Nanobody designs against a Nitrososphaerota double-stranded DNA-binding protein

The target is a double-stranded DNA-binding protein from Nitrososphaerota, possibly a single domain of it: MSEDKELEMLKQKKIKELMKRIENQNKQINPKDILLTRLVDRGDEVLKIAETHYPKETEHIVNQLIQLIKDGKINNSVSGGELLSVFRNAGLRITVPTSISVSKDGKMTSLSDKLKGKKE

The starting nanobody, numbered sequentially along its chain: EVQLVESGGGLVQPGGSLTLSCAASGFTISDFTMAWYRQAPGKKRELVAGVGGGGSTRYMDSVKGRFTISRDNAKNSVYLQMNSLRAEDTAVYYCAAWGYDSSGEYRTYWGQGTLVTVSS

Co-folded model of the target and the binder:
């Protein structure tokens, strides 16, 4: 291989390495992660239910929330209750289990079920 | 001038432990979401763990109970304690940050990555 060909191959290798470093530094955060890391108080459960039943509508609403976060219009955590209100105000029919459950050895018993077991 | 510098990667046997560190310079992490991502060969980069400025944490399902993210605002650093490591945890791990800088601009930062190999 001539000296000119070897030098050109080294330059191309260095250019590829530099572009790879630049690409990594400019890689976007997955926008959904911006919302996911703000969710508290069962917000991830509400989001999962909405995605399962209304995937396209949920995607649009999530993108709007992400933009509000990036614009500084949502500065705090987003609770499950707040997220549920957003979805319902958009017309999505989402039901989330709200009963308090006492779990023992894999059993789930709601507090209301325990109270209902009493005789009249 | 902004840098996120990861360290602590290496070769470890299944069941082993590693602690990853990410030191930030050029900005103060206090109000940023700090996160660890990983990218295995042929896969998309995925969120492993995140910690918000208010201290709320989020983990991907496959690492819950094994990995712990923590932040030390005084040292301007974030950590990932990785226990009970498995072969499927093999990846390049990246530190990431997003939030508002001191000028009020929304910023996203990436580290260069540290390789974790879990192999017999």
């Amino acid at each position: 291989m001539s000296e000119d060909k070897e030098l050109e191959m080294l330059k191309q290798k260095k250019i590829k390495e530099l572009m790879k470093r630049i690409e990594n530094q400019n890689k976007q955060i997955n926008p959904k992660d911006i919302l996911l890391t703000r969710l508290v108080d069962r917000g991830d459960e509400v989001l999962k239910i909405a995605e399962t039943h209304y995937p396209k509508e949920t995607e649009h609403i999530v993108n709007q929330l992400i933009q509000l976060i990036k614009d500084g219009k949502i500065n705090n955590s987003v609770s499950g209750g707040e997220l549920l209100s957003v979805f319902r105000n958009a017309g999505l029919r989402i039901t989330v289990p709200t009963s308090i459950s006492v779990s023992k050895d894999g059993k789930m018993t709601s507090l209301s079920d325990k109270l209902k077991g009493k005789k009249e | 001038e902004v840098q996120l510098v990861e360290s602590g990667g290496g070769l470890v046997q299944p069941g082993g432990s590693l602690t990853l560190s990410c030191a930030a310079s050029g900005f103060t992490i206090s109000d940023f979401t700090m996160a660890w991502y990983r990218q295995a060969p042929g896969k998309k980069r995925e969120l492993v763990a995140g910690v918000g400025g208010g201290g709320s944490t989020r983990y991907m399902d496959s690492v819950k109970g094994r990995f712990t993210i923590s932040r030390d605002n005084a040292k301007n650093s974030v950590y990932l304690q990785m226990n009970s490591l498995r072969a499927e945890d093999t990846a390049v791990y990246y530190c990431a940050a997003w939030g508002y800088d001191s000028s009020g601009e929304y910023r996203t930062y990436w580290g260069q990555g540290t390789l974790v190999t879990v192999s017999s």

All structures, and all verdicts on whether a swap helps, harms or preserves binding, are computed rather than measured.

Design 1. Q: With the starting nanobody as the template, what does swapping Arg58 to Asn in CDR2 do to predicted affinity? A: It reduces it greatly. Arg58 rests against target Leu36, whereas the variant cannot be placed reliably, leaving no new contacts to explain the drop.

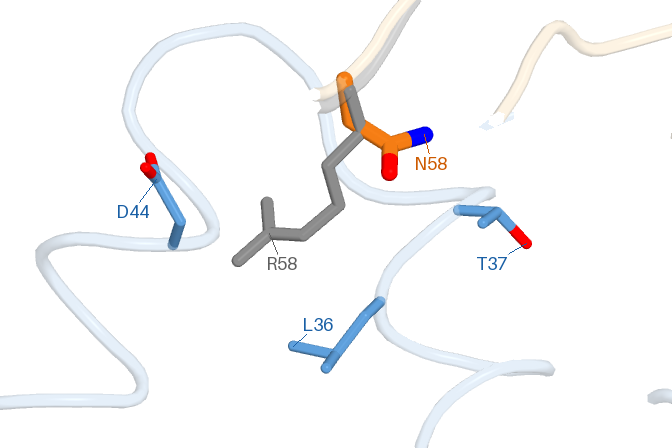
Arg58 to Asn is overlaid on the template's pose near target Leu36, Thr37 and Asp44, with the old side chain gray, the new orange and target residues blue. Only one of the repeated predictions is pictured each time, with dashes for its possible hydrogen bonds; the text follows the consensus of the predictions, so the two can differ.

Design 2. Q: Is Thr108 to Asp in CDR3 a gain, a loss or neutral for predicted binding? A: A loss. Both side chains touch target Ile29, but the pose moves. A short, charged side chain may sit poorly against this hydrophobic residue.

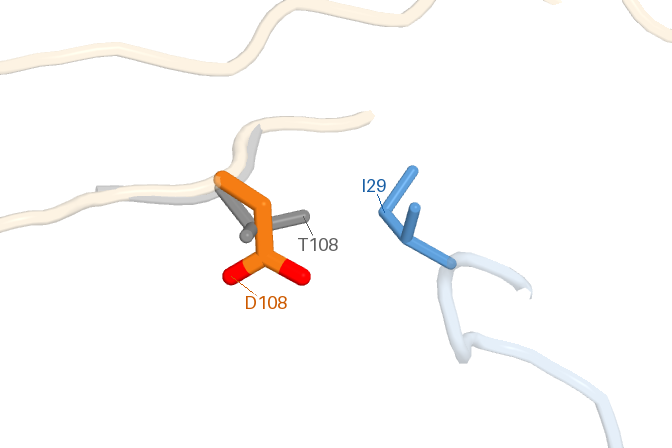
Thr108 to Asp appears beside target Ile29, with the old binder overlaid on the new pose.

Design 3. Q: Do the CDR3 swaps Ala96 to Met, Trp98 to Ile and Tyr100 to Glu weaken or strengthen the modelled association? A: They weaken it greatly. In the template, Ala96 grazes target Ile29, Trp98 covers target Ile29, Asp33, Ile34 and Thr37, and Tyr100 hydrogen-bonds to the target backbone. No dependable pose emerges afterward. Losing the broad tryptophan ring is a plausible cause, though it is not tested alone.

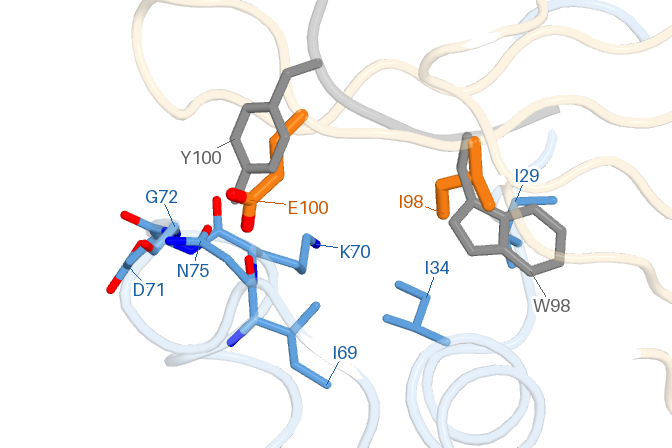
Tyr100 to Glu and Trp98 to Ile are overlaid on the template's pose near target Ile29, Ile34 and Lys70.

Design 4. Q: What does Thr108 to Phe do to predicted affinity? A: It reduces it. The ring keeps target Ile29 and reaches Ile34, the pose changes, and binder Asp61 gains a salt bridge to target Lys48. These added contacts do not explain the decline.

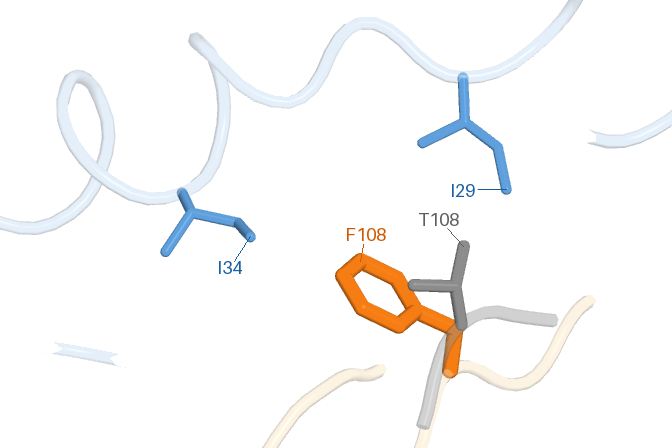
Thr108 to Phe is shown with target Ile29 and Ile34.

Design 5. Q: Is Tyr100 to Asn in CDR3 a gain, a loss or neutral for predicted binding? A: A gain, and this becomes the template. Tyr100 lies against target Gly72 and hydrogen-bonds to the backbone of Ile69, Lys70 and Gly72. Asn100 keeps only the Lys70 bond, while binder Arg58 adds contact with target Thr37. The compact, neutral amide may fit this edge of the site more comfortably.

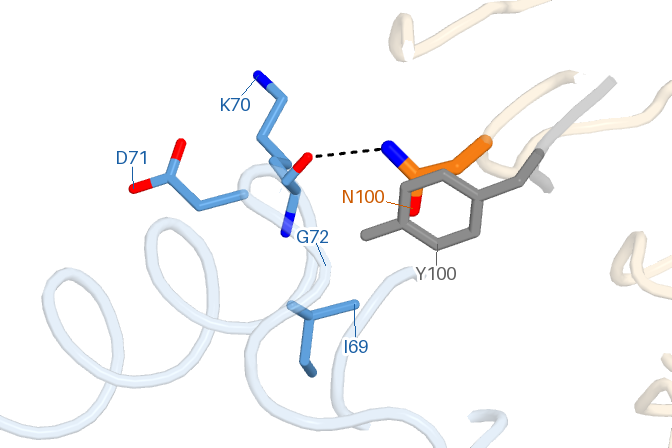
Tyr100 to Asn is shown with target Ile69 through Gly72.

Design 6. Q: Do Ser56 to Tyr in CDR2, with Tyr106 to Arg and Thr108 to Val in CDR3, weaken or strengthen the modelled association? A: They weaken it greatly. Beforehand, Ser56 skims target Thr37, Val40 and Ser77, Tyr106 meets target Lys70, and Thr108 meets target Ile29. The variant's placement is uncertain. Crowding at 56 or repulsion between Arg106 and target Lys70 could contribute.

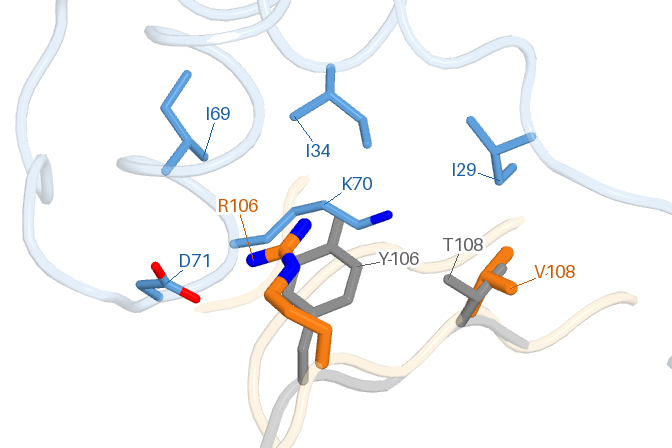
Tyr106 to Arg and Thr108 to Val are overlaid on the template's pose near target Ile29, Ile34 and Lys70.

Design 7. Q: What do Arg58 to Asn in CDR2, with Glu105 to Lys and Tyr106 to Trp in CDR3, do to predicted affinity? A: They raise it, and all three enter the template. Trp106 extends beyond target Lys70 to Ile34 and Ile69, hydrophobic partners suited to its larger ring. Asn58 keeps target Leu36 and Thr37 and adds a hydrogen bond to the Leu36 backbone, while residue 105 has no lasting contact in either form. The pose moves, and binder Arg45 and Gly111 lose hydrogen bonds to target Asn24, though Arg45 also escapes the like charge of target Lys27. No single swap can be credited, but Asn58, so costly in design 1, is tolerated here.

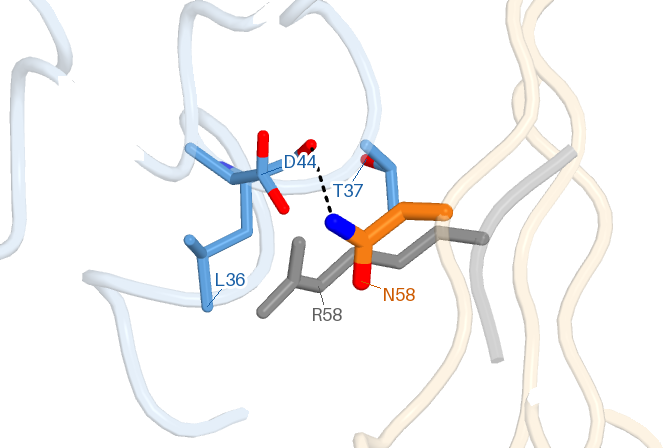
Arg58 to Asn is shown with target Leu36, Thr37 and Asp44.

Design 8. Q: Are Thr33 to His in CDR1, Ser56 to Tyr and Trp98 to His together a gain, a loss or neutral for predicted binding? A: A large loss. His33 adds a hydrogen bond to target Arg38. Tyr56 meets target Arg38, Val40 and Ser77 but lacks the bond that Ser56 now makes to the target's Thr37 backbone. His98 gives up tryptophan's broad coverage and only brushes target Arg38. The altered pose also brings binder Asp61 near the like charge of target Asp44. These costs probably outweigh the additions.

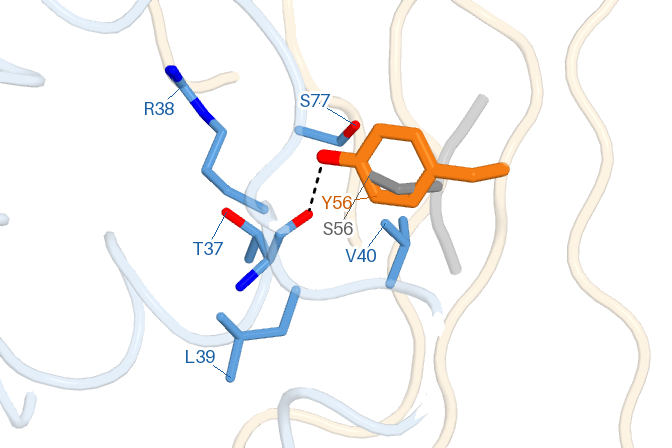
Ser56 to Tyr is shown with target Thr37, Arg38, Val40 and Ser77.

Design 9. Q: Does Thr108 to Glu weaken or strengthen the modelled association? A: Neither, and the template keeps Thr108. Both residues lie against target Ile29. Charge alone therefore seems not to explain design 2; glutamate's longer reach or the changed template may matter.

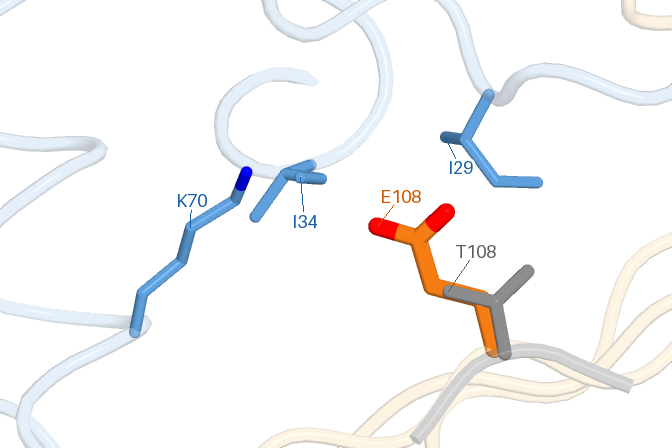
Thr108 to Glu is shown with target Ile29, Ile34 and Lys70.

Design 10. Q: What does Thr33 to Asp in CDR1 do to predicted affinity? A: It raises it, giving a new template. Binder Asp33 retains contact with target Thr37 and forms a salt bridge with Arg38, a charge pairing that likely drives the gain. As the pose adjusts, binder Arg45 regains its bond to target Asn24, Ser56 reaches target Arg38, and Trp110 settles against target Gln25.

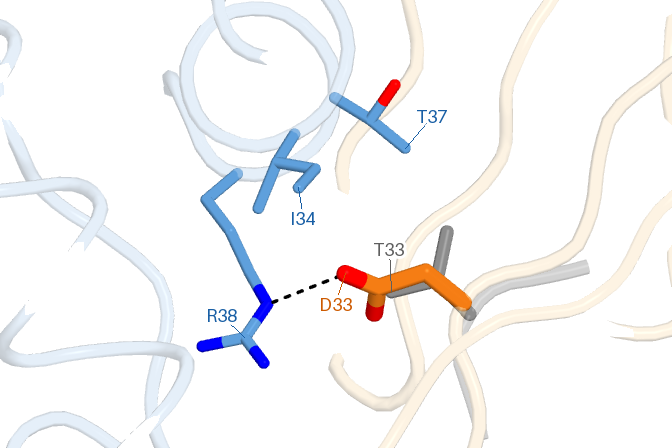
Thr33 to Asp is shown with target Ile34, Thr37 and Arg38.

Design 11. Q: Are Gly50 to Tyr and Ser56 to Gln in CDR2, with Thr108 to Leu, a gain, a loss or neutral for predicted binding? A: A loss. Where glycine hardly reaches the target, Tyr50 contacts its Leu36 and Thr37. Gln56 keeps the backbone bond but trades target Arg38 for Val40, and Leu108 stays on target Ile29. Binder Asp33 stops packing against target Arg38, Asn58 leaves target Leu36, and Arg45 loses its bond to target Asn24. Despite new hydrogen bonds, the added bulk may disturb the fit.

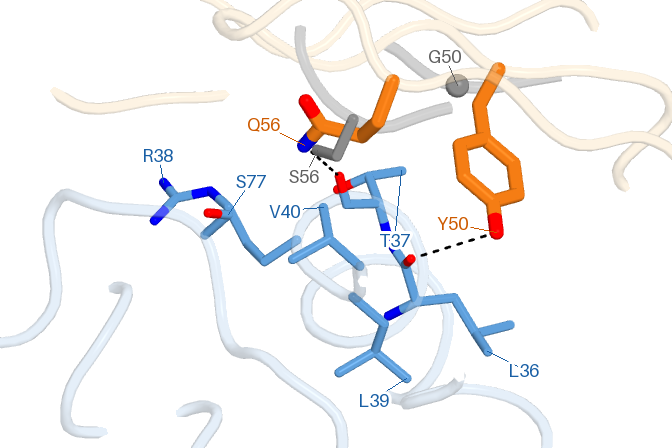
Ser56 to Gln and Gly50 to Tyr are shown with target Leu36 through Val40.

Design 12. Q: Does returning Asn58 to Arg weaken or strengthen the modelled association? A: Neither, so Asn58 stays. Either residue touches target Leu36, although binder Asp33 loses contact with target Thr37. The strong preference for arginine in design 1 appears to depend on the surrounding sequence.

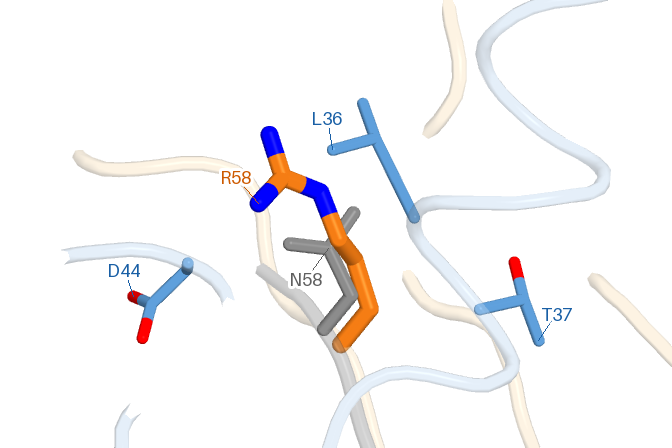
Asn58 to Arg is shown with target Leu36, Thr37 and Asp44.

Design 13. Q: What does Gly50 to Ser do to predicted affinity? A: It leaves it about the same, and the template stands. Serine turns a glancing contact with target Thr37 into packing and a hydrogen bond. That bond may merely replace one with water.

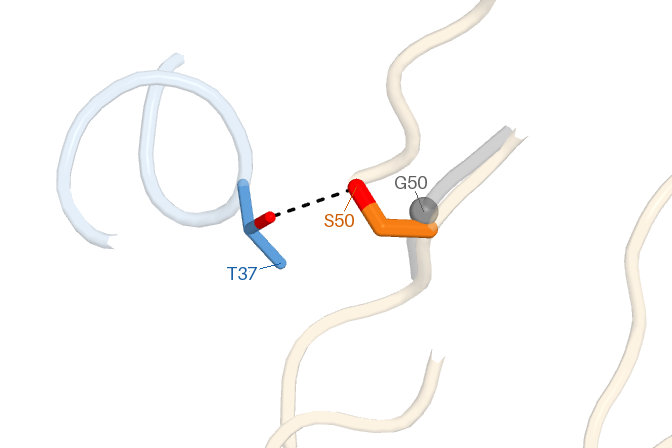
Gly50 to Ser is shown with target Thr37.

Design 14. Q: Is Asn58 to Trp a gain, a loss or neutral for predicted binding? A: Neutral, and it is not kept. The large ring finds only the same partner, target Leu36, while binder Asp33 slips off target Thr37. Extra surface here seems to bring little.

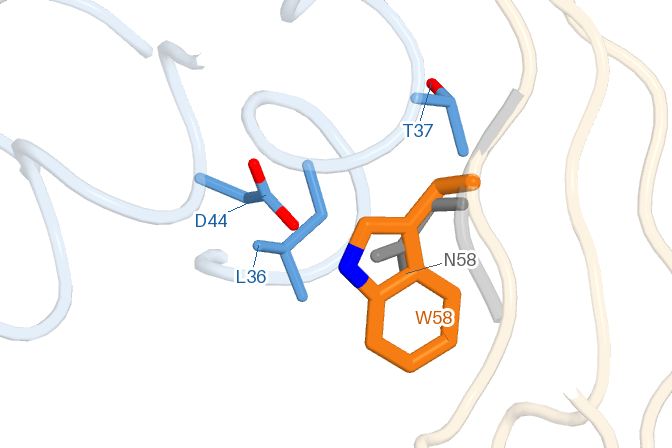
Asn58 to Trp is shown with target Leu36, Thr37 and Asp44.

Design 15. Q: Do Asn58 to Leu, Ala96 to Ser and Thr108 to Val weaken or strengthen the modelled association? A: Neither, and the template is unchanged. Leu58 touches target Thr37 as well as Leu36. Residue 96 still only grazes target Ile29, and Val108, shaped much like threonine, preserves the packing there.

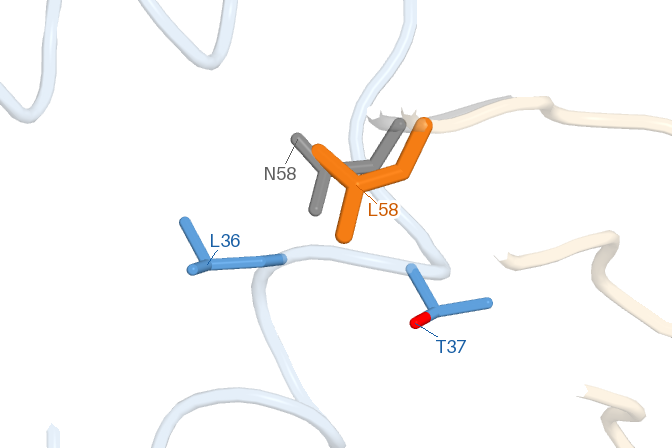
Asn58 to Leu is shown with target Leu36 and Thr37.

Design 16. Q: What does Val51 to Ala in CDR2 do to predicted affinity? A: It leaves it essentially alone, and Val51 stays. Both residues scarcely reach target Thr37, so there is probably little to lose.

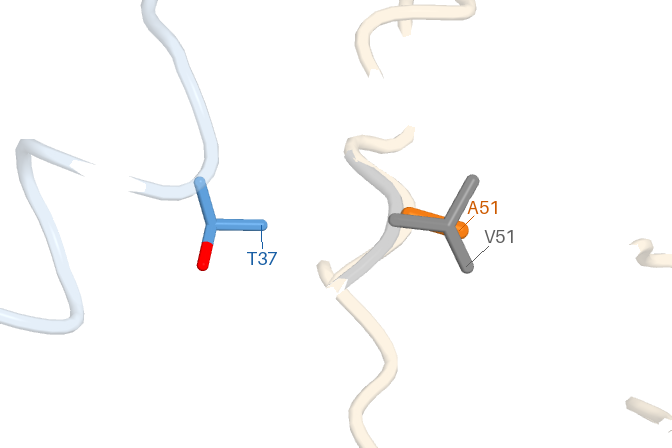
Val51 to Ala is shown with target Thr37.

Design 17. Q: Are Val51 to Leu, Ser56 to Phe and Trp106 to Gln a gain, a loss or neutral for predicted binding? A: A loss. Leu51 makes no consistent contact. Phe56 abandons target Arg38 and the Thr37 backbone bond for Val40, Asn76 and Ser77. Gln106 keeps target Lys70 but loses Ile34 and Ile69, and binder Asp61 approaches target Asp44. The missing serine bond, reduced hydrophobic cover and charge repulsion could all contribute.

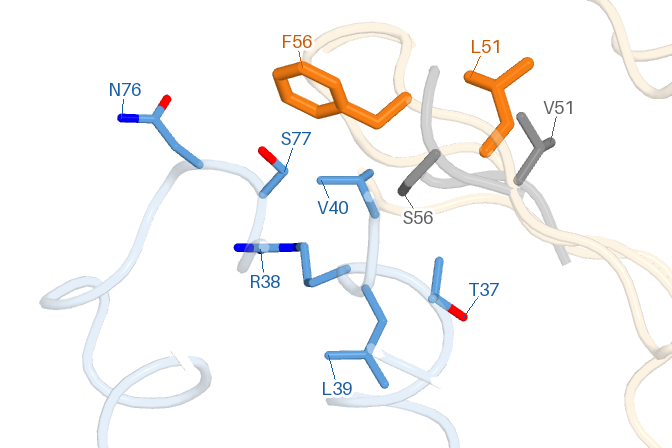
Ser56 to Phe and Val51 to Leu are shown with target Thr37, Val40, Asn76 and Ser77.

Design 18. Q: Do the CDR2 swaps Gly52 to Lys, Ser56 to Gly and Asn58 to Phe weaken or strengthen the modelled association? A: They weaken it. Unlike glycine, Lys52 reaches target Arg38, Asn76 and Ser77. Gly56 loses serine's hydrogen bond, and Phe58 stays on target Leu36. Binder Tyr37 leaves target Ile29, and Asp61 again nears target Asp44. The lost bond and neighboring like charges are possible causes.

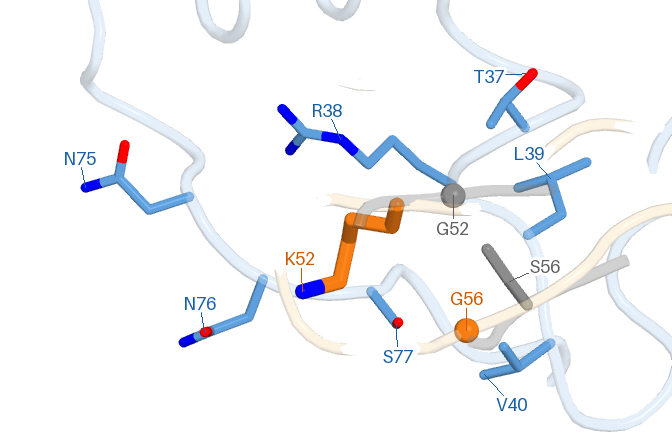
Gly52 to Lys and Ser56 to Gly are shown with target Thr37, Arg38, Asn76 and Ser77.

Design 19. Q: What do the binder swaps Asp33 to Glu, Gly50 to Leu and Ser56 to Leu do to predicted affinity? A: They reduce it. Glu33 keeps the charge but loses the salt bridge to target Arg38. Leu50 leans on target Thr37, while Leu56 exchanges serine's contacts for target Val40. Losing both polar links may explain the result, though the swaps cannot be separated.

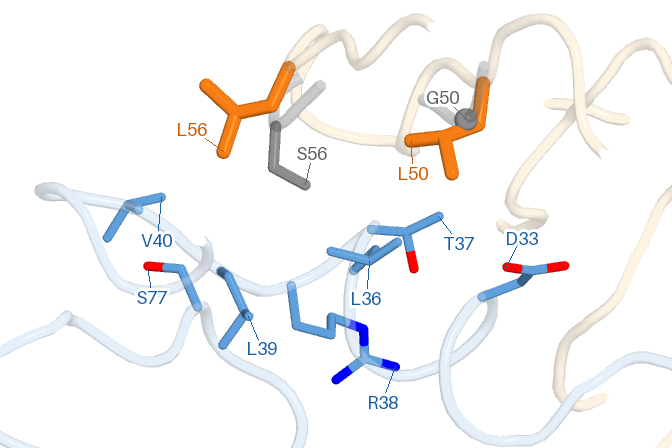
Ser56 to Leu and Gly50 to Leu are shown with target Thr37, Arg38 and Val40.

The best overall is design 10: EVQLVESGGGLVQPGGSLTLSCAASGFTISDFDMAWYRQAPGKKRELVAGVGGGGSTNYMDSVKGRFTISRDNAKNSVYLQMNSLRAEDTAVYYCAAWGNDSSGKWRTYWGQGTLVTVSS

It carries Thr33 to Asp, Arg58 to Asn, Tyr100 to Asn, Glu105 to Lys and Tyr106 to Trp. Its interface is modelled with confidence, and its predicted binding is far better than the starting nanobody's.

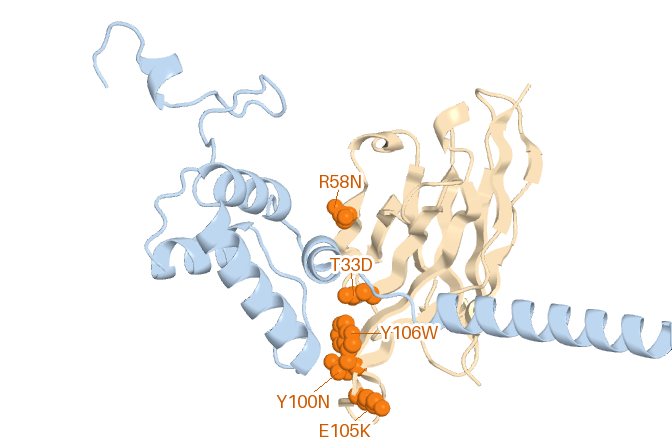
The final complex shows the target in pale blue and the binder in pale orange, with side chains changed from the start as orange spheres.

The predictions favor broad aromatic side chains over the target's hydrophobic patch: binder Trp98 across target Ile29, Asp33, Ile34 and Thr37, and binder Trp106 against target Ile34, Ile69 and Lys70. Evidence for both comes from combined swaps. The framework, never varied, extends the interface, with binder Tyr37 and Leu47 at target Asp33, and binder Arg45, Trp110 and Gly111 along the target stretch from Asn24 to Ile29.

They also favor short polar side chains on the binder: Asp33 to pair with target Arg38, Ser56 to bond with the target's Thr37 backbone, and Asn over Tyr at 100. In the final template, position 58 accepts varied side chains against target Leu36, and position 108 accepts Thr, Glu or Val against target Ile29, although Asp and Phe fare worse there in the starting nanobody.

The predictions disfavor combinations that shrink Trp98 or Trp106, replace Ser56, or add bulk at binder positions 50 and 52, as well as poses that bring binder Asp61 near target Asp44. Extra contacts alone do not reliably improve predicted binding.